Designing a nanobody against an S1 RNA-binding domain

A binder to a surface of mixed chemistry must cover hydrophobic side chains without leaving their polar neighbours buried and unpaired. The target here, an S1 RNA-binding domain-containing protein from Coprobacillaceae, poses this problem on a patch of strands and loops where aromatic rings lie among amides and charges of both signs. Every structure and every effect on binding below is a prediction drawn from modelled interfaces, not a measurement.

Target sequence, possibly one domain of the protein: MEHRVKVGDIIDVTITGIQPYGAFASLPDHSSGLIHISEISDKFVRSVESFVHVGESIRVKVIDIDEVTHQAKLSLKAMHSAKESTKRA

Starting nanobody: QVQLQESGGGLVQAGGSLRLSCAGSGRLSNSYVVAWFRQAPGKEREFVSSISGVWGDIVYRDSVKGRFTIARDNAANAVYLQMNSLKPEDTAVYYCAAFHMPTGEYYWGQGTQVTVSS

The predicted pose of the binder on its target:
């Protein structure tokens, strides 16, 4: 079975780094990705660090993948329409 | 290793324009997120703008939105920051930074001075 990450997938990623423009992540297939600050929330995001932390596992949607670099464009706000909460499951 | 070199800084009157360039010694491929930061005397370095590689997603600090434009030119192996309607509070040393997504490596230029006189 193929388990490559593909566009539209909803996956858990590990945050590996934080910058003012977004959060870098490691995906289950060992590829890298970015949650751009515009994809964190529909509301104005003052600080990426307010939403995610290095080492955190977070559920995101894959909204694009570059075929050449194999990097993923990730969205946290695309999960907003689901029942997301700050509470632990 | 990528070495970054900023250019285009200088002295300009308020309301004026400058275009900063960030050139790489190695290829600034689509694997890099390139960003501009600035630091005024006595202040912490602050984010100005960024452009992602493949997708070209752009972020601006609120105080520069509508006045500054970031663009990537792959043929020239450079990233530009067009700064219009400059204000004295834009006075700072401007730094280019490149983040290599696959490795997590981060590279900084030496900076270029921008001085906006009133």
């Amino acid at each position: 079975m193929e388990h490559r990450v593909k566009v539209g997938d909803i996956i858990d990623v590990t945050i590996t780094g934080i910058q003012p423009y977004g959060a870098f992540a490691s995906l289950p297939d060992h590829s890298s990705g970015l949650i751009h600050i515009s994809e964190i929330s529909d509301k104005f995001v003052r600080s990426v660090e307010s939403f995610v932390h290095v080492g955190e596992s977070i559920r995101v949607k894959v909204i694009d993948i570059d075929e050449v670099t194999h990097q993923a464009k990730l969205s946290l706000k695309a999960m907003h329409s689901a029942k997301e909460s700050t509470k632990r499951a | 290793q990528v070495q970054l070199q900023e250019s285009g800084g200088g002295l300009v009157q308020a309301g004026g324009s400058l275009r900063l360039s960030c050139a790489g010694s190695g290829r600034l491929s689509n694997s890099y997120v390139v960003a501009w930061f600035r630091q005024a005397p006595g202040k912490e370095r602050e984010f100005v703008s960024s452009i992602s590689g493949v997708w070209g997603d752009i972020v601006y600090r609120d105080s520069v939105k509508g006045r500054f434009t970031i663009a990537r030119d792959n043929a020239a192996n450079a990233v530009y920051l067009q700064m219009n309607s400059l204000k004295p509070e834009d006075t700072a040393v401007y730094y280019c930074a490149a983040f290599h997504m696959p490795t997590g490596e981060y590279y900084w230029g030496q900076g270029t001075q921008v001085t906006v006189s009133s």

Residues are numbered sequentially along each chain, not by an antibody scheme. In the starting model, the nanobody's framework residues Phe37 and Phe47 cover target Pro20, while Val33, Phe99 and Met101, from its binding loops (CDRs), gather around target Phe24. Trp55 in CDR2 lies across target Asp64, Ile65 and Gln71 to Lys73. Each step changes the nanobody and compares the result with the best design so far, the incumbent.

Step 1. Val33Ile + Asp57Asn + Tyr106Phe: a much worse binder, by prediction. The variant cannot be placed reliably on the target. In the incumbent, Val33 in CDR1 rests against target Tyr21 and Phe24, Asp57 in CDR2 forms a salt bridge with target Lys73, and Tyr106 in CDR3 grazes target Gln19 and Tyr21. Extra bulk, a lost charge and a lost hydroxyl arrive together, so none can be singled out.

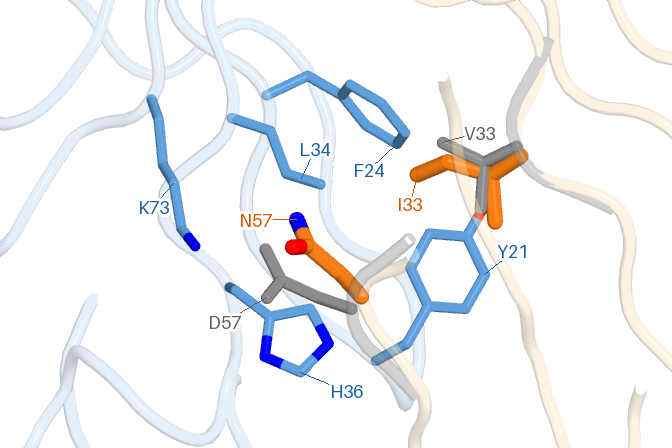
Asp57Asn and Val33Ile, laid onto the earlier design's pose near target Tyr21, Phe24, His36 and Lys73, with old side chains gray, new ones orange and target residues blue. Each close-up shows one of several predicted models, with close polar atoms joined by dashes; some don't hold up in repeat predictions, and the text doesn't count them.

Step 2. The complex between the target and the Phe99Ile variant is predicted to be far weaker than the incumbent's. Phe99 in CDR3 sits against target Phe24, and with isoleucine no dependable binding geometry emerges. Both residues are hydrophobic, so the position probably needs the reach and flat face of a ring.

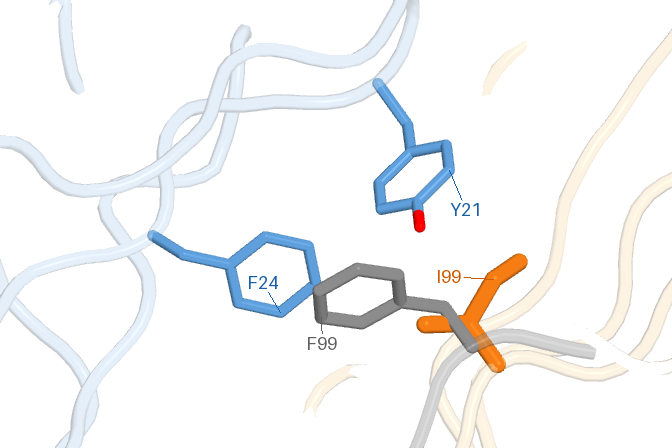
Phe99Ile beside target Tyr21 and Phe24.

Step 3. Following Asn30Arg + Val54Ala + Ile58Thr, the target is expected to be bound far better, and this variant becomes the incumbent. Asn30 in CDR1 only brushed target Gln71, whereas arginine forms a salt bridge with target Asp66 and leans on Val68. In CDR2, Ala54 keeps valine's contact with Asp66, and Thr58 stays as marginal to target His36 as isoleucine was. The long, positive arginine is the likeliest contributor, although it is not tested alone here.

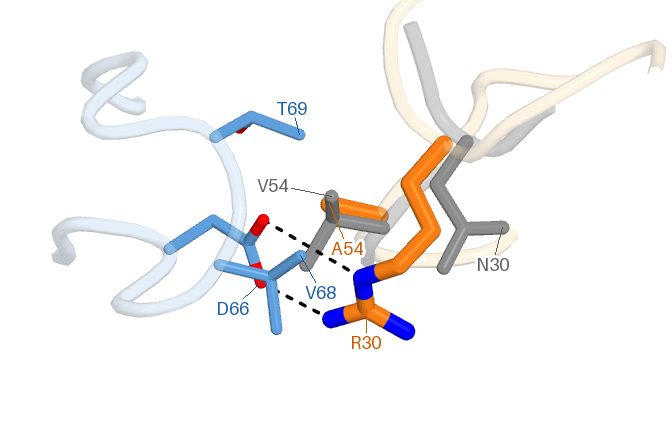
Asn30Arg and Val54Ala with target Asp66, Val68 and Thr69.

Step 4. Pro102Ser: a worse binder in the model. Pro102 in CDR3 lies at the fringe of target Ser32 and Gln71, and serine adds a hydrogen bond to Gln71. The contacts therefore do not explain the loss. A new hydrogen bond need not be a net gain, since both partners must first give up bonds to water.

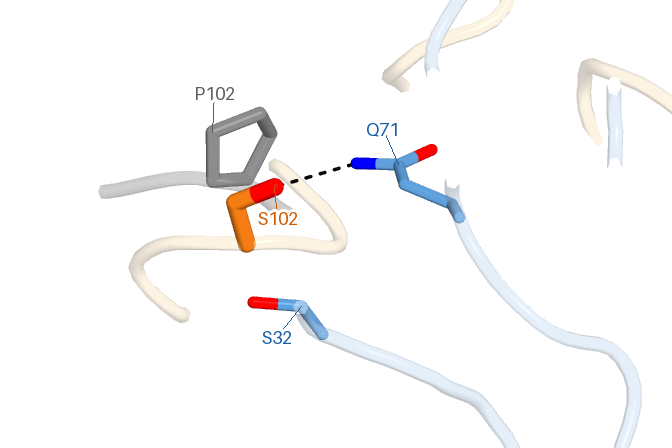
Pro102Ser near target Ser32 and Gln71.

Step 5. The Ser50Thr + Asp57Leu + Pro102Arg variant is predicted to bind far less tightly than the incumbent. No credible complex is obtained. The changes add a methyl group where Ser50 in CDR2 meets target Tyr21, remove the charge paired with target Lys73, and put a long cation near target Ser32 and Gln71. Any of them could be responsible.

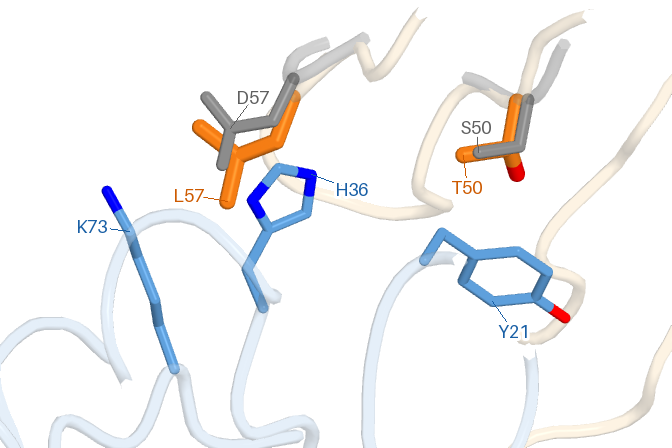
Asp57Leu and Ser50Thr with target Tyr21, His36 and Lys73.

Step 6. Following Arg30Leu + Ala54Gly, the target is expected to be bound far worse. Leucine gives up arginine's salt bridge to target Asp66 and its contact with Val68, merely skimming Thr69 and Gln71. Glycine, lacking alanine's methyl group, nearly loses touch with Asp66. Both changes withdraw from the same acidic residue, which suggests that engaging this part of the target matters.

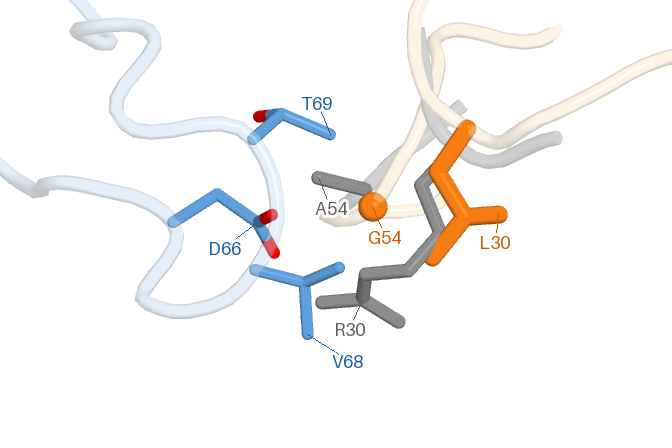
Arg30Leu and Ala54Gly near target Asp66, Val68 and Thr69.

Step 7. Ser31Gly: a predicted loss of binding strength. In this incumbent Ser31 of CDR1 only grazes target Thr69 and Gln71, and glycine does the same, so the contacts give no clear reason. Glycine may loosen the loop, and it lacks the hydroxyl available for the hydrogen bond to Gln71 seen in the starting model.

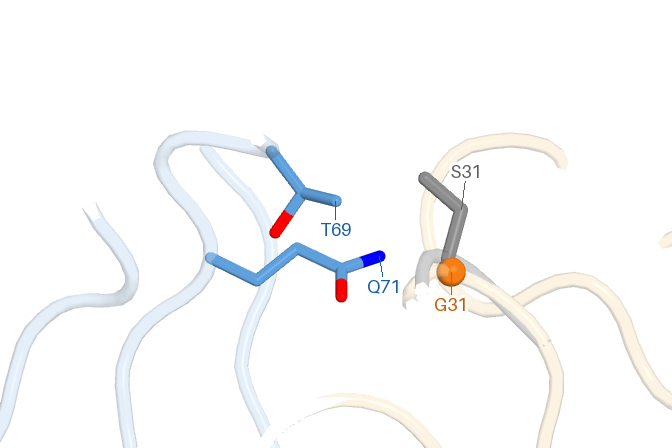
Ser31Gly beside target Thr69 and Gln71.

Step 8. The complex with the Phe99Tyr variant is computed to be tighter, and tyrosine is carried into the new incumbent. The ring rests on target Phe24 as before, in keeping with the aromatic preference inferred in step 2. The added hydroxyl may suit the polar surroundings of that patch, but no hydrogen bond from it appears to account for the gain.

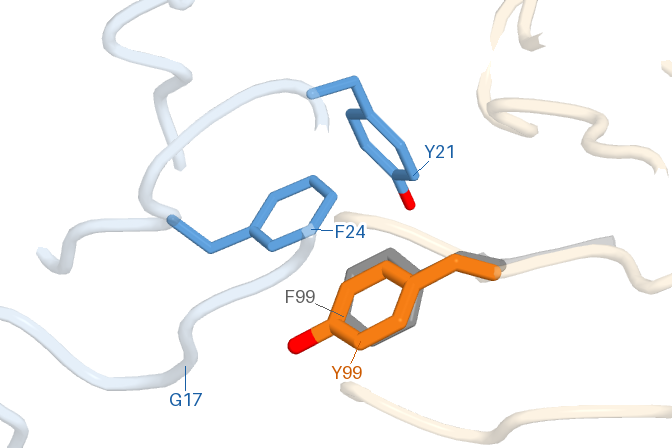
Phe99Tyr with target Gly17, Tyr21 and Phe24.

Step 9. Following Ala54Pro + Tyr99Phe, the target is expected to be bound far worse. Proline still meets target Asp66, and phenylalanine touches Gln19 and Tyr21 as well as Phe24, but the hydrogen bond that this incumbent makes from Ser31 to target Gln71 disappears. Undoing step 8 presumably explains part of the loss, and proline may add to it by constraining the CDR2 backbone next to Trp55.

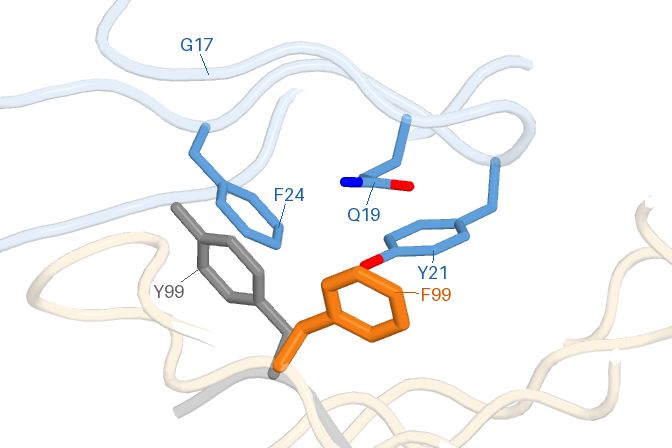
Tyr99Phe with target Gly17, Gln19, Tyr21 and Phe24.

Step 10. Ser50Arg: a much worse predicted binder. Arginine still lies against target Tyr21, but the interface shifts around it. Nanobody Val59 leaves target Ile37 and Ser31 loses its bond to target Gln71, while Met101 picks up target Ser32. A large, charged side chain probably does not fit the space that serine occupies beside the ring.

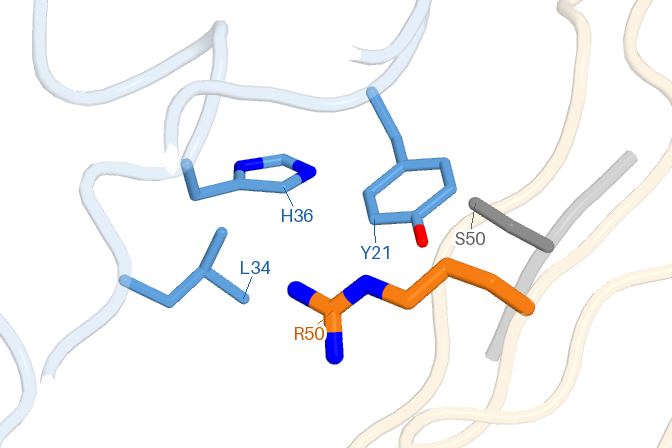
Ser50Arg near target Tyr21, Leu34 and His36.

Step 11. The Arg30Asn + Tyr99Phe variant is modelled as binding far less tightly than the incumbent. Both changes restore starting residues. Phenylalanine keeps the contact with target Phe24, but the short, neutral asparagine abandons Asp66 and Val68 and only brushes Thr69 and Gln71. The loss is larger than reversing step 8 would suggest, which indirectly supports a contribution from Arg30.

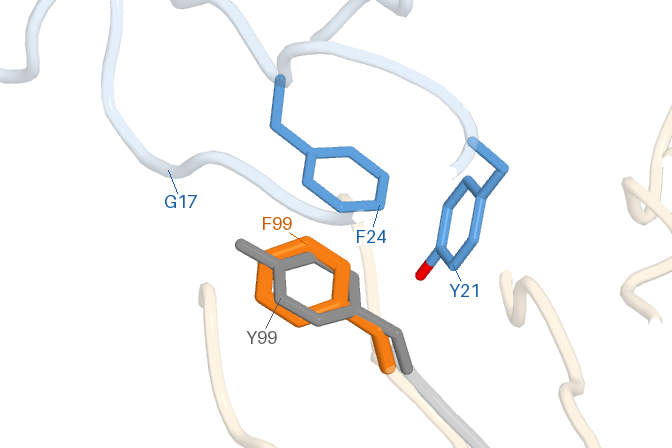
Tyr99Phe near target Gly17, Tyr21 and Phe24.

Step 12. Following Pro102Ala, the target is expected to be bound about as well as by the incumbent, which is retained. Alanine makes the same faint contact with target Ser32 and Gln71 as proline. The proline ring thus seems dispensable, and its removal is unlikely to be the whole reason for the loss in step 4.

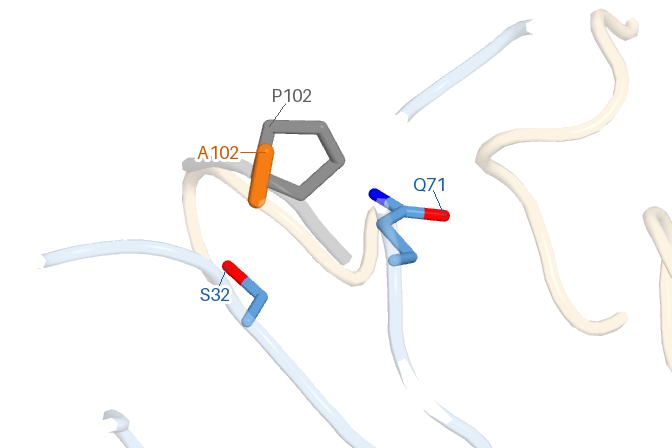
Pro102Ala beside target Ser32 and Gln71.

Step 13. Asp57Ile: a worse binder, as modelled. Isoleucine stays against target His36 and touches Lys73, but it cannot pair with the lysine's charge. This change isolates position 57 and suggests that hydrophobic contact does not replace the salt bridge. The complex still holds its shape, so losing that bridge may not fully explain steps 1 and 5.

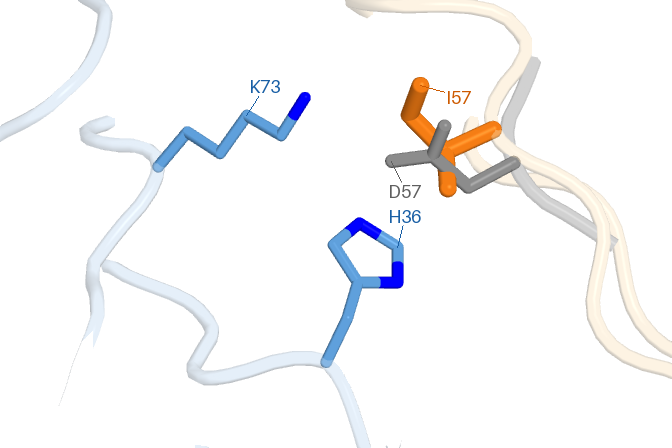
Asp57Ile with target His36 and Lys73.

Step 14. The complex with the Ala54His + Pro102Asp variant is predicted to be tighter, and both changes pass into the incumbent. Histidine continues the contact with target Asp66 using a larger, polar ring. Where proline hardly met the target, aspartate hydrogen-bonds to Ser32 and Gln71 and lies against the latter. A carboxylate can accept bonds from both neighbours at once, a plausible advantage, but its share cannot be separated from that of His54.

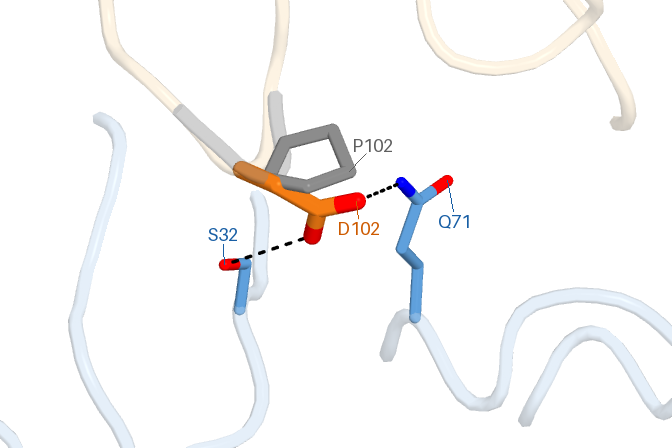
Pro102Asp with target Ser32 and Gln71.

Step 15. Following Tyr106Glu, the target is expected to be bound less well. Although peripheral at the start, Tyr106 now rests on target Gln19 and hydrogen-bonds to it. Glutamate scarcely reaches that residue. It could in principle bond to an amide, but it apparently lacks the length and broad surface that tyrosine supplies here.

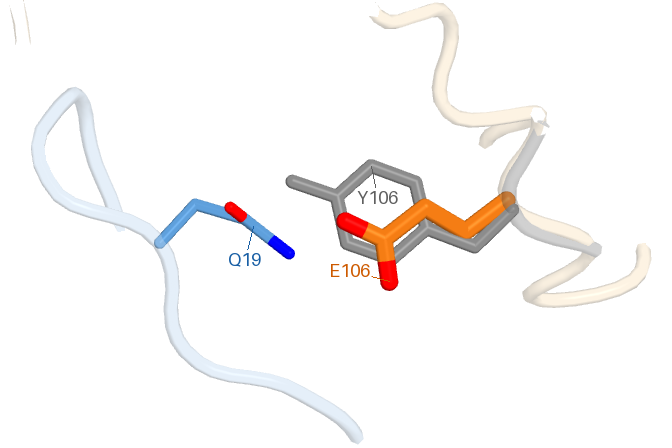
Tyr106Glu beside target Gln19.

Step 16. Ser31Tyr + Asp57Pro + Asp102Gln: a far worse binder, by prediction. The model finds no trustworthy arrangement of the two proteins. The changes replace both Ser31 and Asp102, which hydrogen-bond to target Gln71, with larger residues, and they remove the salt bridge to target Lys73. Crowding, lost charge and backbone strain from proline are all possible causes.

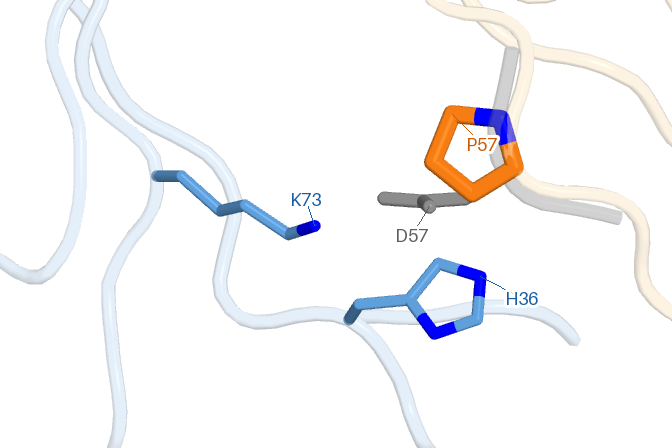
Asp57Pro, laid onto the earlier design's pose, near target His36 and Lys73.

Step 17. The Arg30Lys variant is computed to bind about as tightly as the incumbent, which keeps its arginine. Lysine loses the salt bridge to target Asp66 and the contacts with Val68 and Thr69, only grazing Gln71, and Trp55 slips from target Ile65 and Asp66. Meanwhile His54 moves against target Thr69 and hydrogen-bonds to it and to Gln71. These bonds, and perhaps the retained positive charge, may compensate, so the bridge itself appears replaceable in this setting.

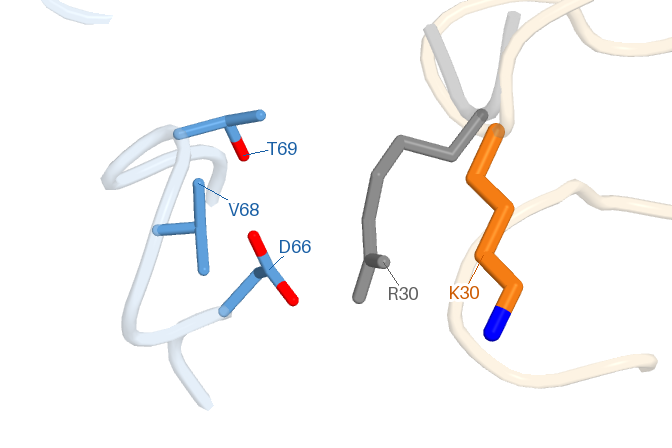
Arg30Lys near target Asp66, Val68 and Thr69.

Step 18. Following Asp102Thr + Tyr106His, the target is expected to be bound far worse. Threonine keeps a hydrogen bond to target Gln71 but loses the one to Ser32. The shorter histidine ring gives up target Gln19 and finds no lasting partner, and Ser31 also loses its bond to Gln71. The polar contacts of CDR3 thin out at both positions, and both changes may contribute.

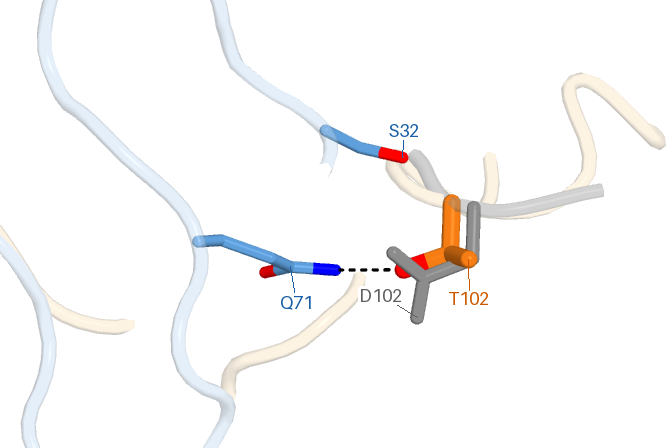
Asp102Thr with target Ser32 and Gln71.

The best design overall is the one from step 14, which differs from the start by Asn30Arg + Val54His + Ile58Thr + Phe99Tyr + Pro102Asp. Its interface is modelled with confidence, and it is predicted to bind far better than the starting nanobody.

Final sequence: QVQLQESGGGLVQAGGSLRLSCAGSGRLSRSYVVAWFRQAPGKEREFVSSISGHWGDTVYRDSVKGRFTIARDNAANAVYLQMNSLKPEDTAVYYCAAYHMDTGEYYWGQGTQVTVSS

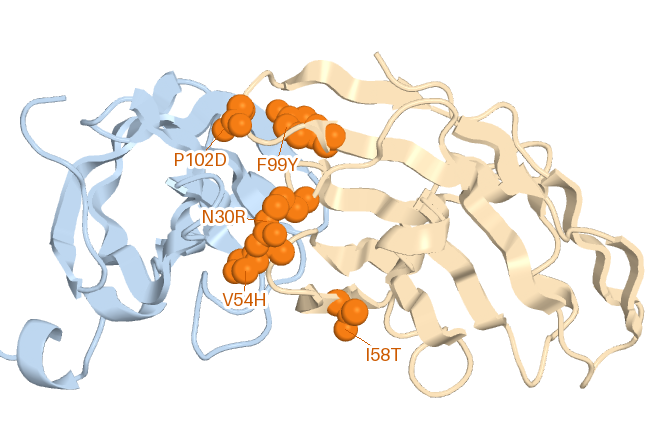
The whole final complex, with the target pale blue, the nanobody pale orange and the side chains that differ from the start as orange spheres.

The predictions favor a binder that covers target Pro20, Tyr21 and Phe24 with closely fitted side chains. Nanobody position 99 calls for an aromatic ring, preferably tyrosine, and position 50 for a small residue such as serine. Val33, Phe37, Phe47, Val59 and Met101 complete this cover, and Trp55 spans the neighbouring strands and hydrogen-bonds to target Asp64. Their importance rests on their contacts, since none is varied alone.

Around that core, the predictions favor matched polar partners: aspartate at 57 for target Lys73, serine at 31 for Gln71, tyrosine at 106 for Gln19, and arginine or lysine at 30 near the acidic Asp66. Histidine at 54 and aspartate at 102, the latter linking target Ser32 and Gln71, are supported as a pair. The single changes to avoid are a branched aliphatic residue at 99 or 57, a bulky cation at 50, glycine at 31, glutamate at 106 and serine at 102. Glycine or proline at 54 and neutral residues at 30 are also suspect, although that evidence comes only from combined changes.